# Nanobody substitutions against a Eubacteriales response regulator

The starting nanobody covered a mostly helical surface of its target, where hydrophobic side chains lay among arginine, lysine and asparagine residues. The target was a Eubacteriales response regulator containing a CheY-like receiver domain and a GGDEF domain, and the sequence used may represent only one domain.

Target sequence: MSHYLDKLKAGGVDVSGTMDRFMNNEDLYKRILKKFLADTSFSDAAKAKEEGRDEDAQMYIHTLKGVSANLGLTPIFTITDEMMQHFRSDNLEAAYGLFDPLKETYDKFIKLINEI

Starting nanobody: EVQLVESGGGLVKPGGSLRLSCAASGFSISEFLLAWFRQAPGKEREFVSAIFYNGLTDYVDSVKGRFTISRDNAKNSLYLQMNSLRAEDTAVYYCAALIRGTGTGVGGPYWGQGTLVTVSS

Modelled complex:
Amino acid sequence: MSHYLDKLKAGGVDVSGTMDRFMNNEDLYKRILKKFLADTSFSDAAKAKEEGRDEDAQMYIHTLKGVSANLGLTPIFTITDEMMQHFRSDNLEAAYGLFDPLKETYDKFIKLINEI
Amino acid sequence: EVQLVESGGGLVKPGGSLRLSCAASGFSISEFLLAWFRQAPGKEREFVSAIFYNGLTDYVDSVKGRFTISRDNAKNSLYLQMNSLRAEDTAVYYCAALIRGTGTGVGGPYWGQGTLVTVSS
Repeated sequence: MSHYLDKLKAGGVDVSGTMDRFMNNEDLYKRILKKFLADTSFSDAAKAKEEGRDEDAQMYIHTLKGVSANLGLTPIFTITDEMMQHFRSDNLEAAYGLFDPLKETYDKFIKLINEI
Repeated sequence: EVQLVESGGGLVKPGGSLRLSCAASGFSISEFLLAWFRQAPGKEREFVSAIFYNGLTDYVDSVKGRFTISRDNAKNSLYLQMNSLRAEDTAVYYCAALIRGTGTGVGGPYWGQGTLVTVSS
């Protein structure tokens, strides 16, 4: 296992499950994971929330949930999945209450992905 | 049922251009990381280009500046414009939907059957 994959696993990434989806091609996974650094779903969700665009915020969180699941970023997926459950229950306050822990987790992974 | 169908391959001289198309059915491409791969005779399938659900693009260095990936969500189609073609670009080109950006269920990878591009004098 490459050194950067060990770092990702230590950070909570589901490396083995995710690598199967990338044909066990480590270079492809790293390339696609690096492109996550240009993803704007979190910042767009935060802006939509700030501007009162609640449907847009839900859409951006849904996108972040799906991308994180497919890239094996399990901590981000877990928080965004809980947020989506609150959105579907029309509990906007509970969903938005998870933004601070989501931000903390998202920033951690952005830093981790930058280091590989 | 899920399908990806490539078209637009053919024989072209060096320096020429081709535009590949990939029509998707049974799912919405707007949810996916979409990519083109190619496989030359006797070689392994290699990454060519990707386009993210948010419009960001990526290219292998050997095609950068010559190939342009794009998509049309309304037509549910992915494209690859190939300019300044070289003999080394000769390959079967495959369309792929690699990562679904929605839901907890696994989506993909889905592959097309390929379209042949031959660059020869």

All structures and binding effects here were computed, not measured, and should be read as predictions. Numbering is sequential along each chain and follows no antibody scheme.

The binder's CDR2 lay against target Arg31, Ile32, Lys35, Ala38, Thr63 and Val67, while CDR3 reached target Arg21, Phe22 and Asn70. Framework residues covered target Met23, Leu28 and Arg31. Each mutant was made from and compared with the current lead, initially the starting nanobody.

## 1. Thr104Ser

Thr104, in the binder's CDR3, had no stable contact with the target. Given Thr104Ser, predicted binding stayed level, and the substitution was not kept. Serine formed a backbone hydrogen bond to target His62, which apparently added little.

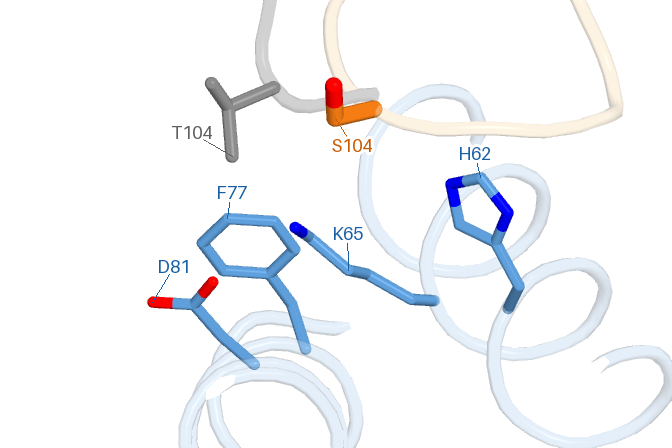
Thr104Ser near target His62, Lys65, Phe77 and Asp81, with the old side chain gray, the new one orange and target residues blue. Dashes in these pictures mark polar contacts in a single prediction; the discussion ignores those that don't recur across predictions.

## 2. Ile99Gly

Ile99 in CDR3 rested against target Phe22 and Asn70. Modelling suggested that Ile99Gly greatly enhanced recognition of the target, and this mutant became the current lead.

Glycine only grazed target Arg21, but contacts appeared elsewhere. Binder Glu31 made a backbone hydrogen bond to target Asn70, binder Leu33 settled against that same asparagine, and binder Phe47 met target Ile32. Removing the branched side chain may have given the loop the room or flexibility to let its neighbours seat better.

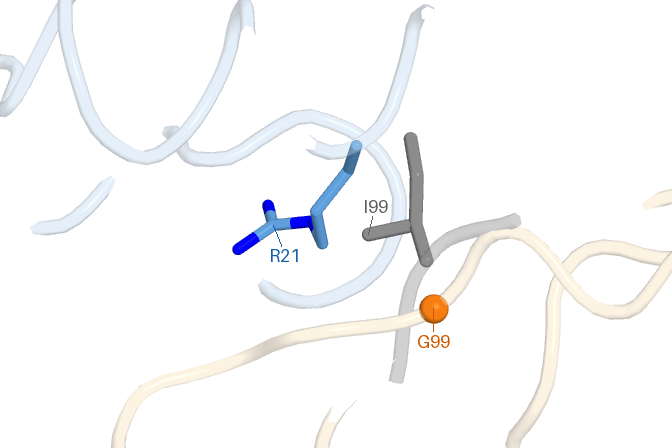
Ile99Gly beside target Arg21, with the old binder laid onto the new pose.

## 3. Tyr53Val

Tyr53 in CDR2 lay against target His62, Thr63 and Gly66, with a hydrogen bond to His62 and a backbone hydrogen bond to Asn70. The prediction marked Tyr53Val as probably a better binder, and it was carried forward.

Valine sat against target Gly66 and Val67, while binder Leu98 lost contact with target Phe22. A compact aliphatic group may have fitted this helix well enough to outweigh the lost hydrogen bonds.

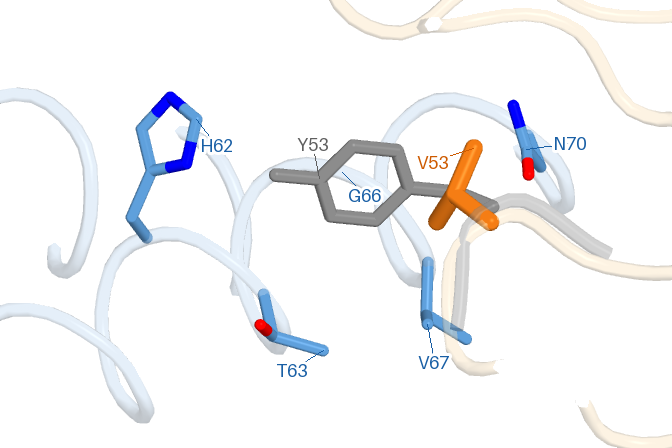
Tyr53Val with target His62, Thr63, Gly66, Val67 and Asn70.

## 4. Asp58Gln

Asp58 in CDR2 formed a salt bridge with target Arg31 and leaned on both Arg31 and Lys35. The binder carrying Asp58Gln was predicted to underperform the current lead and was set aside.

Glutamine still touched target Arg31 and hydrogen-bonded to its backbone, but the salt bridge disappeared, as did binder Tyr59's backbone bond to that arginine. New contacts from binder Val53 to target Asn70 and binder Leu56 to target Lys35 did not compensate. A longer, uncharged side chain probably suited this basic patch less well.

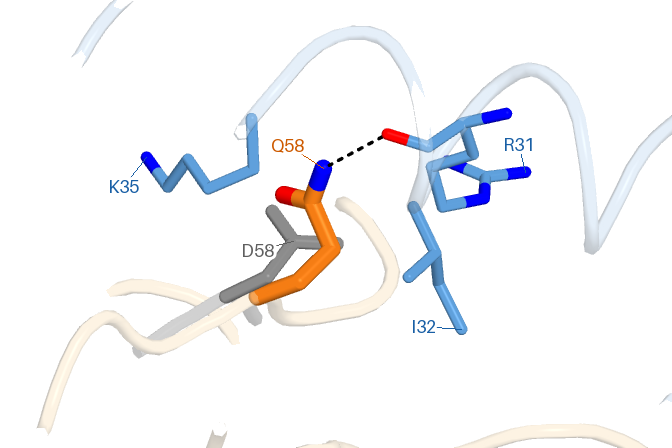
Asp58Gln with target Arg31, Ile32 and Lys35.

## 5. Leu56Pro and Gly99Arg

Leu56 in CDR2 contacted target Ala38, and Gly99 in CDR3 brushed target Arg21 and Asn70. With Leu56Pro and Gly99Arg together, predicted affinity was greatly diminished versus the current lead, and neither was kept.

The mutant could not be placed reliably on the target, so its contacts were unknown. Proline may have distorted CDR2, or arginine may have crowded CDR3 and repelled target Arg21, but the two effects could not be separated.

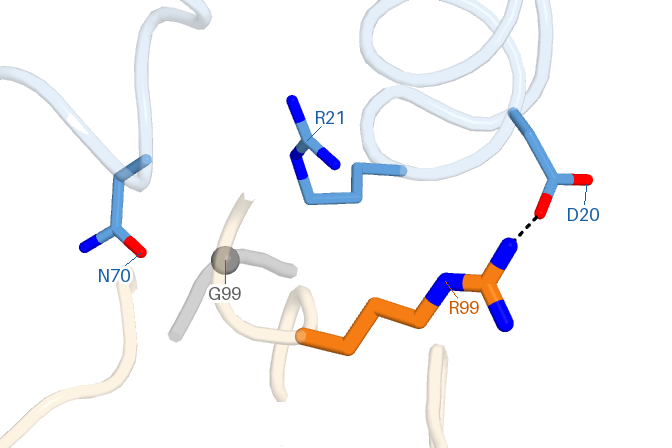
Gly99Arg with target Asp20, Arg21 and Asn70.

## 6. Asn54Ser and Gly103Ser

Asn54 in CDR2 hydrogen-bonded to target Asp39 and touched Val67, while Gly103 in CDR3 had no lasting target contact. In the mutant with Asn54Ser and Gly103Ser, predicted binding was enhanced, and both substitutions entered the current lead.

Ser54 kept the bond to target Asp39, and Ser103 found no steady partner. Binder Phe52 exchanged target Leu71 for Phe36 and Val67, and binder Leu33 gained a backbone hydrogen bond to target Asn70. Binder Phe47 and Val53 lost contact with target Ile32 and Gly66, respectively. The smaller residue at 54 may have let Phe52 repack, although neither substitution was tested alone.

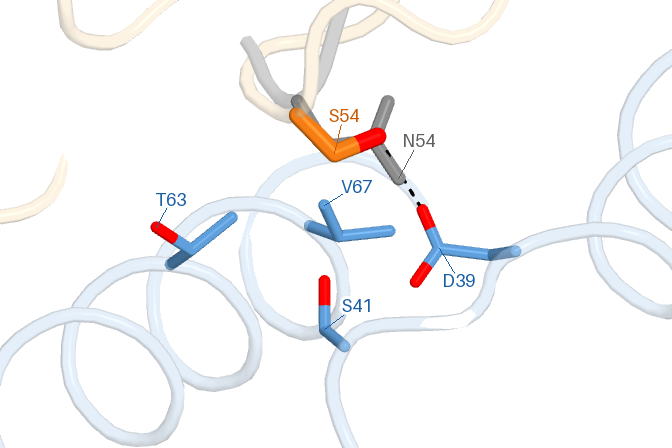
Asn54Ser with target Asp39, Ser41, Thr63 and Val67.

## 7. Thr102Ile

Thr102 in CDR3 had no consistent partner on the target. Computed binding stayed level with Thr102Ile, so threonine remained. Isoleucine reached target Ala69, Thr74 and Phe77, but this extra packing brought no evident benefit, for reasons the contacts did not reveal.

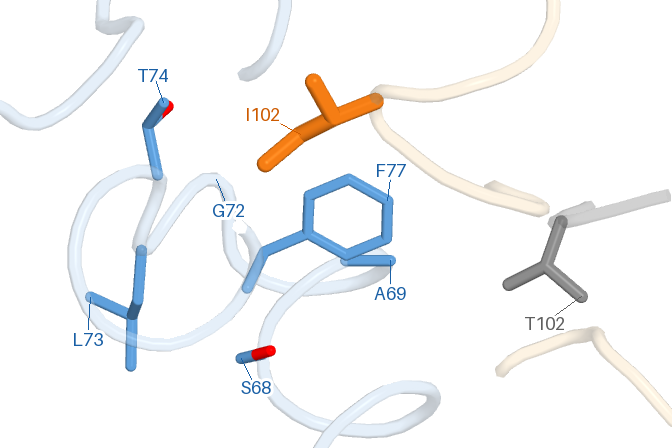
Thr102Ile with target Ser68, Ala69, Gly72, Leu73, Thr74 and Phe77, with the old binder laid onto the new pose.

## 8. Arg100Ala

Arg100 in CDR3 made only glancing contact with target Arg21, Ala69 and Asn70. The model suggested that Arg100Ala did not affect recognition, and the current lead stood. Alanine still brushed target Arg21 and Asn70, implying that the long, charged side chain had contributed little.

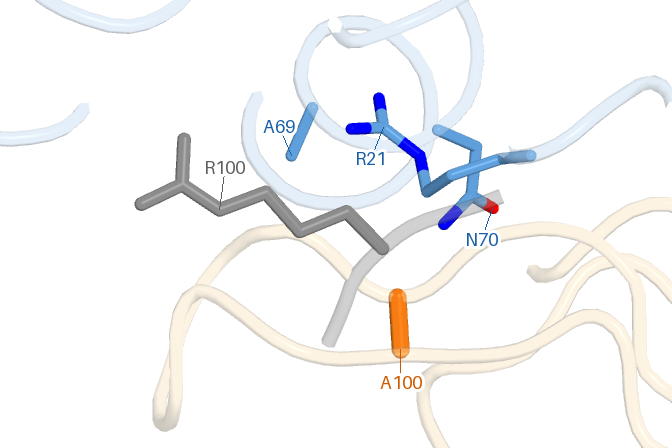
Arg100Ala with target Arg21, Ala69 and Asn70.

## 9. Ser54His

Ser54 in CDR2 hydrogen-bonded to target Asp39. Ser54His was assessed by the model as probably a much worse binder and was dropped.

Histidine kept that bond and pressed against target Thr63 and Val67. Binder Phe52 moved from target Phe36 back to Leu71, and binder Phe47 regained target Ile32. Binder Leu33 lost its hydrogen bond to target Asn70, and binder Pro109 its packing with target Arg21. The ring was probably too bulky here and shifted the wider interface.

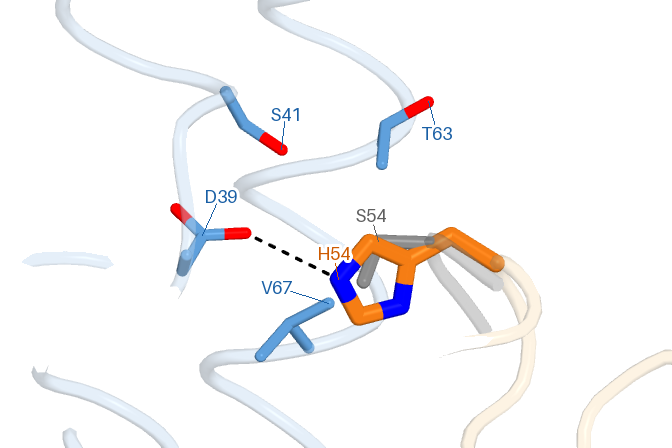
Ser54His with target Asp39, Ser41, Thr63 and Val67.

## 10. Val53Ile

Val53 in CDR2 now lay in light contact with target Thr63, Val67 and Asn70. The binder carrying Val53Ile matched the current lead in predicted binding and was not adopted. Isoleucine rested on target Gly66, suggesting that either branched aliphatic residue could fit.

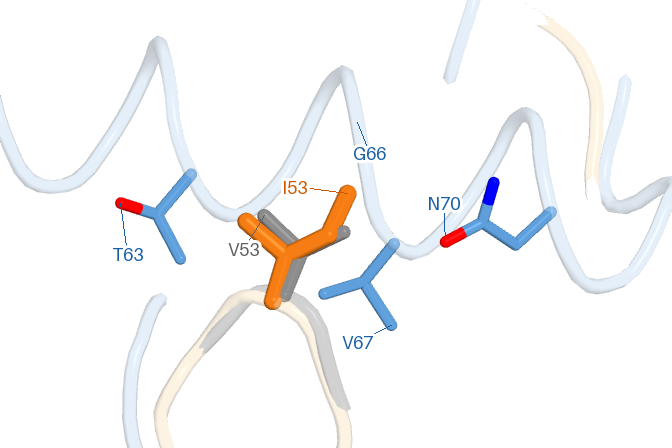
Val53Ile with target Thr63, Gly66, Val67 and Asn70.

## 11. Gly99Tyr and Pro109Glu

In CDR3, Gly99 made a backbone hydrogen bond to target Arg21, and Pro109 lay against target Arg21 and Met23. Gly99Tyr with Pro109Glu left computed affinity far below that of the current lead, and both were discarded.

Tyrosine kept the backbone bond, but glutamate only skimmed target Asp20, Arg21 and Met23. Among other shifts, binder Leu98 lost target Met23 and binder Phe52 lost target Phe36. Bulk at 99, poorer packing around the methionine, or both may have been responsible.

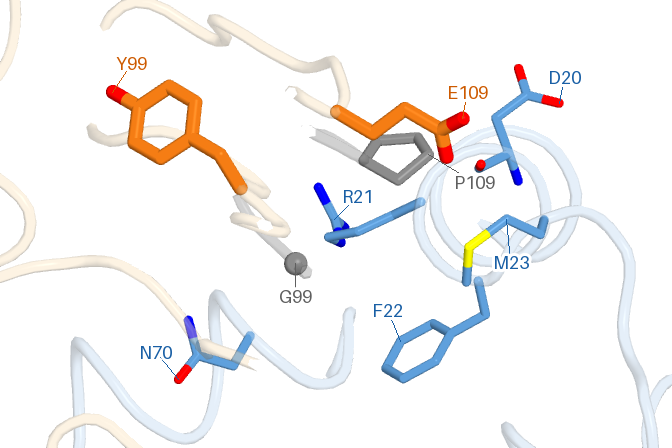
Pro109Glu and Gly99Tyr with target Asp20, Arg21, Phe22, Met23 and Asn70.

## 12. Arg100Leu

Binder Arg100 sat loosely beside target Arg21, Ala69 and Asn70. In mutant Arg100Leu, modelled binding was preserved, and the current lead was unchanged. Leucine leaned on target Arg21 and made a backbone hydrogen bond to Asn70, while binder Leu33 lost its own bond to that asparagine. The gains and loss may have cancelled.

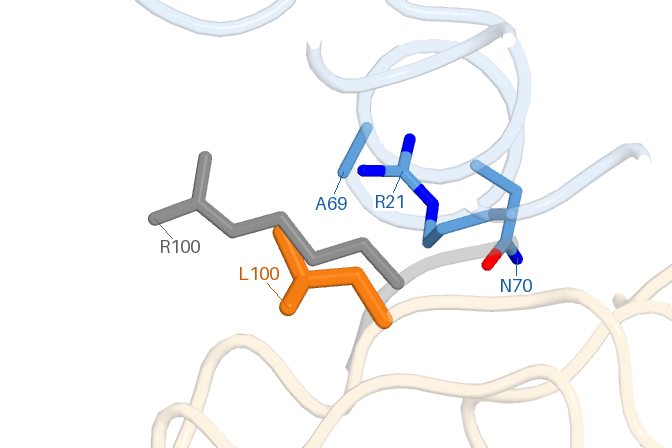
Arg100Leu with target Arg21, Ala69 and Asn70.

## 13. Phe32Met

Phe32 in CDR1 only just reached target Asn70. Given Phe32Met, binding was expected to stay level, and phenylalanine was kept. Methionine made the same marginal contact, so the aromatic ring seemed dispensable.

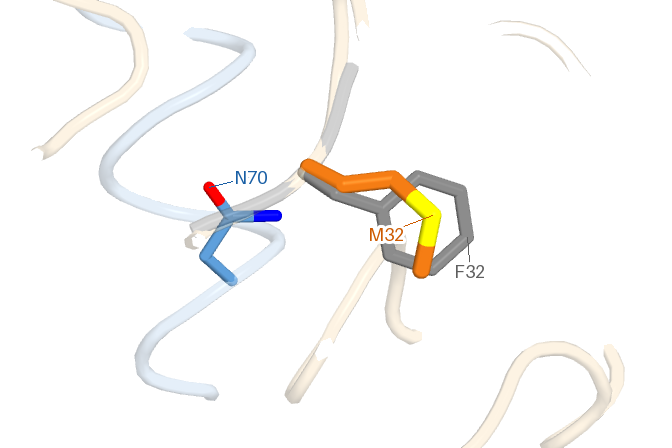
Phe32Met beside target Asn70.

## 14. Tyr59Glu

Tyr59 in CDR2 formed a backbone hydrogen bond to target Arg31. Modelling suggested that Tyr59Glu left recognition unaffected, and it was not carried forward. Glutamate preserved the bond, as might be expected of a main-chain interaction, and formed no salt bridge with the arginine.

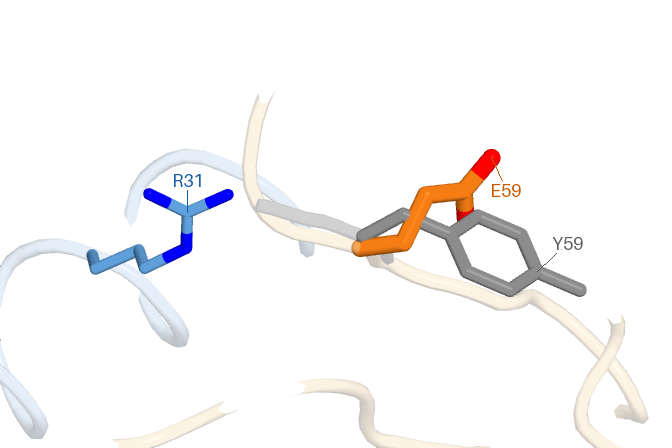
Tyr59Glu beside target Arg31.

## 15. Ser103Arg

Ser103 in CDR3 made no persistent target contact. The prediction classed Ser103Arg as probably neutral, and serine stayed. Arginine also found no stable partner, suggesting that this position lay outside the working interface.

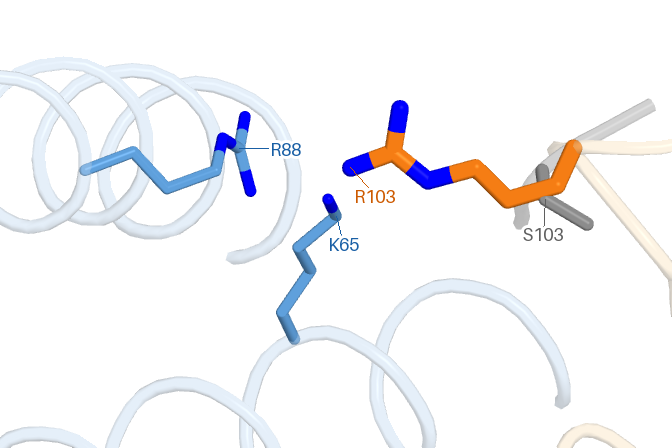
Ser103Arg with target Lys65 and Arg88.

## 16. Phe32Tyr

Binder Phe32 lightly touched target Asn70. The nanobody carrying Phe32Tyr was predicted to match the current lead and did not replace it. Tyrosine's contact was just as faint, and its added hydroxyl apparently found no use on the target.

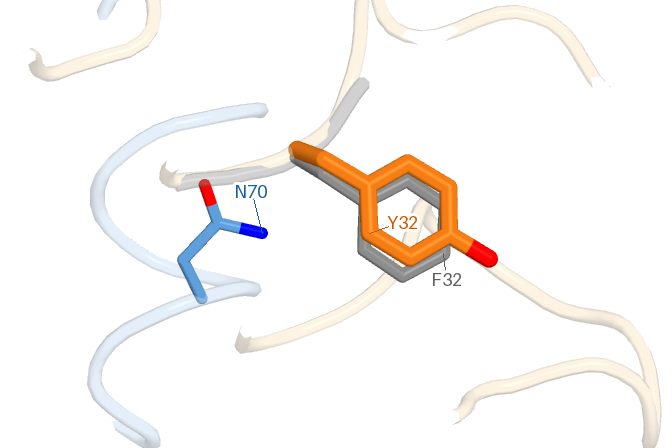
Phe32Tyr beside target Asn70.

## 17. Gly107Met

Gly107 in CDR3 grazed target Arg21. With Gly107Met, predicted affinity remained at the level of the current lead, which was kept. Methionine likewise only brushed that arginine, so there was probably spare room here. Binder Arg100 gained packing with target Ala69, while binder Leu33 lost its backbone bond to target Asn70.

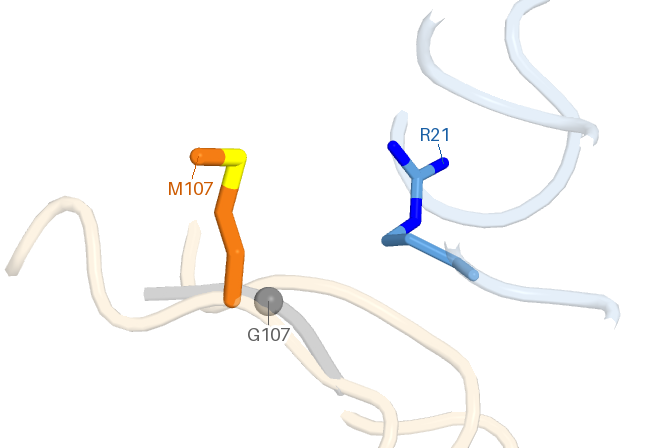
Gly107Met beside target Arg21.

## 18. Asp58Glu

Binder Asp58 held its salt bridge with target Arg31 and lay against Lys35. In mutant Asp58Glu, predicted binding was diminished, so aspartate stayed.

Glutamate formed salt bridges with both target Arg31 and Lys35 and also touched Ile32. However, binder Thr57 and Leu33 lost their backbone bonds to target Lys35 and Asn70, respectively, and binder Phe52 traded target Phe36 for Leu71. Together with Asp58Gln, this suggested that a longer side chain disturbed the fit even when the charge was conserved.

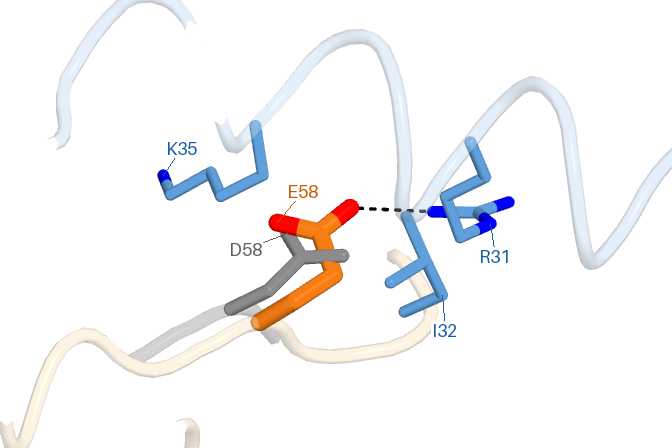
Asp58Glu with target Arg31, Ile32 and Lys35.

## The final design and what the target wants

The best design overall was mutant 6, which carried Tyr53Val, Asn54Ser, Ile99Gly and Gly103Ser. It was predicted to bind far better than the starting nanobody, and its interface was modelled with confidence.

Final sequence: EVQLVESGGGLVKPGGSLRLSCAASGFSISEFLLAWFRQAPGKEREFVSAIFVSGLTDYVDSVKGRFTISRDNAKNSLYLQMNSLRAEDTAVYYCAALGRGTSTGVGGPYWGQGTLVTVSS

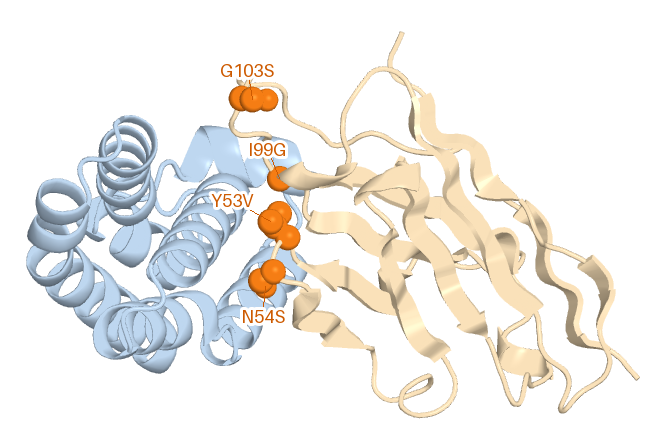
The whole final complex, with the target pale blue, the binder pale orange and side chains that differ from the start as orange spheres.

The predictions favored compact side chains at the sensitive binder positions. These were glycine at 99 beside target Arg21, valine or isoleucine at 53 near target Val67, and aspartate at 58 against target Arg31. At 54 they favored a small hydrogen-bonding partner for target Asp39, although serine's advantage over asparagine was seen only alongside Gly103Ser.

Around these positions, binder Phe52 covered target Ile32, Lys35, Phe36 and Val67, and binder Glu31 and Leu33 engaged target Asn70. Binder Phe37, Phe47, Leu98, Pro109 and Trp111 covered the patch formed by target Met23 and Leu28. None of these was varied alone, so their importance was inferred from contacts. Binder positions 32, 59, 100, 102, 103, 104 and 107 tolerated the single substitutions tried, without predicted gain.

The predictions disfavored isoleucine at 99, rings at 53 or 54, and longer side chains at 58, as well as the pairs that combined a large residue at 99 with Leu56Pro or Pro109Glu. Overall, they favored side chains that let the surrounding interface settle over those that merely added contacts of their own.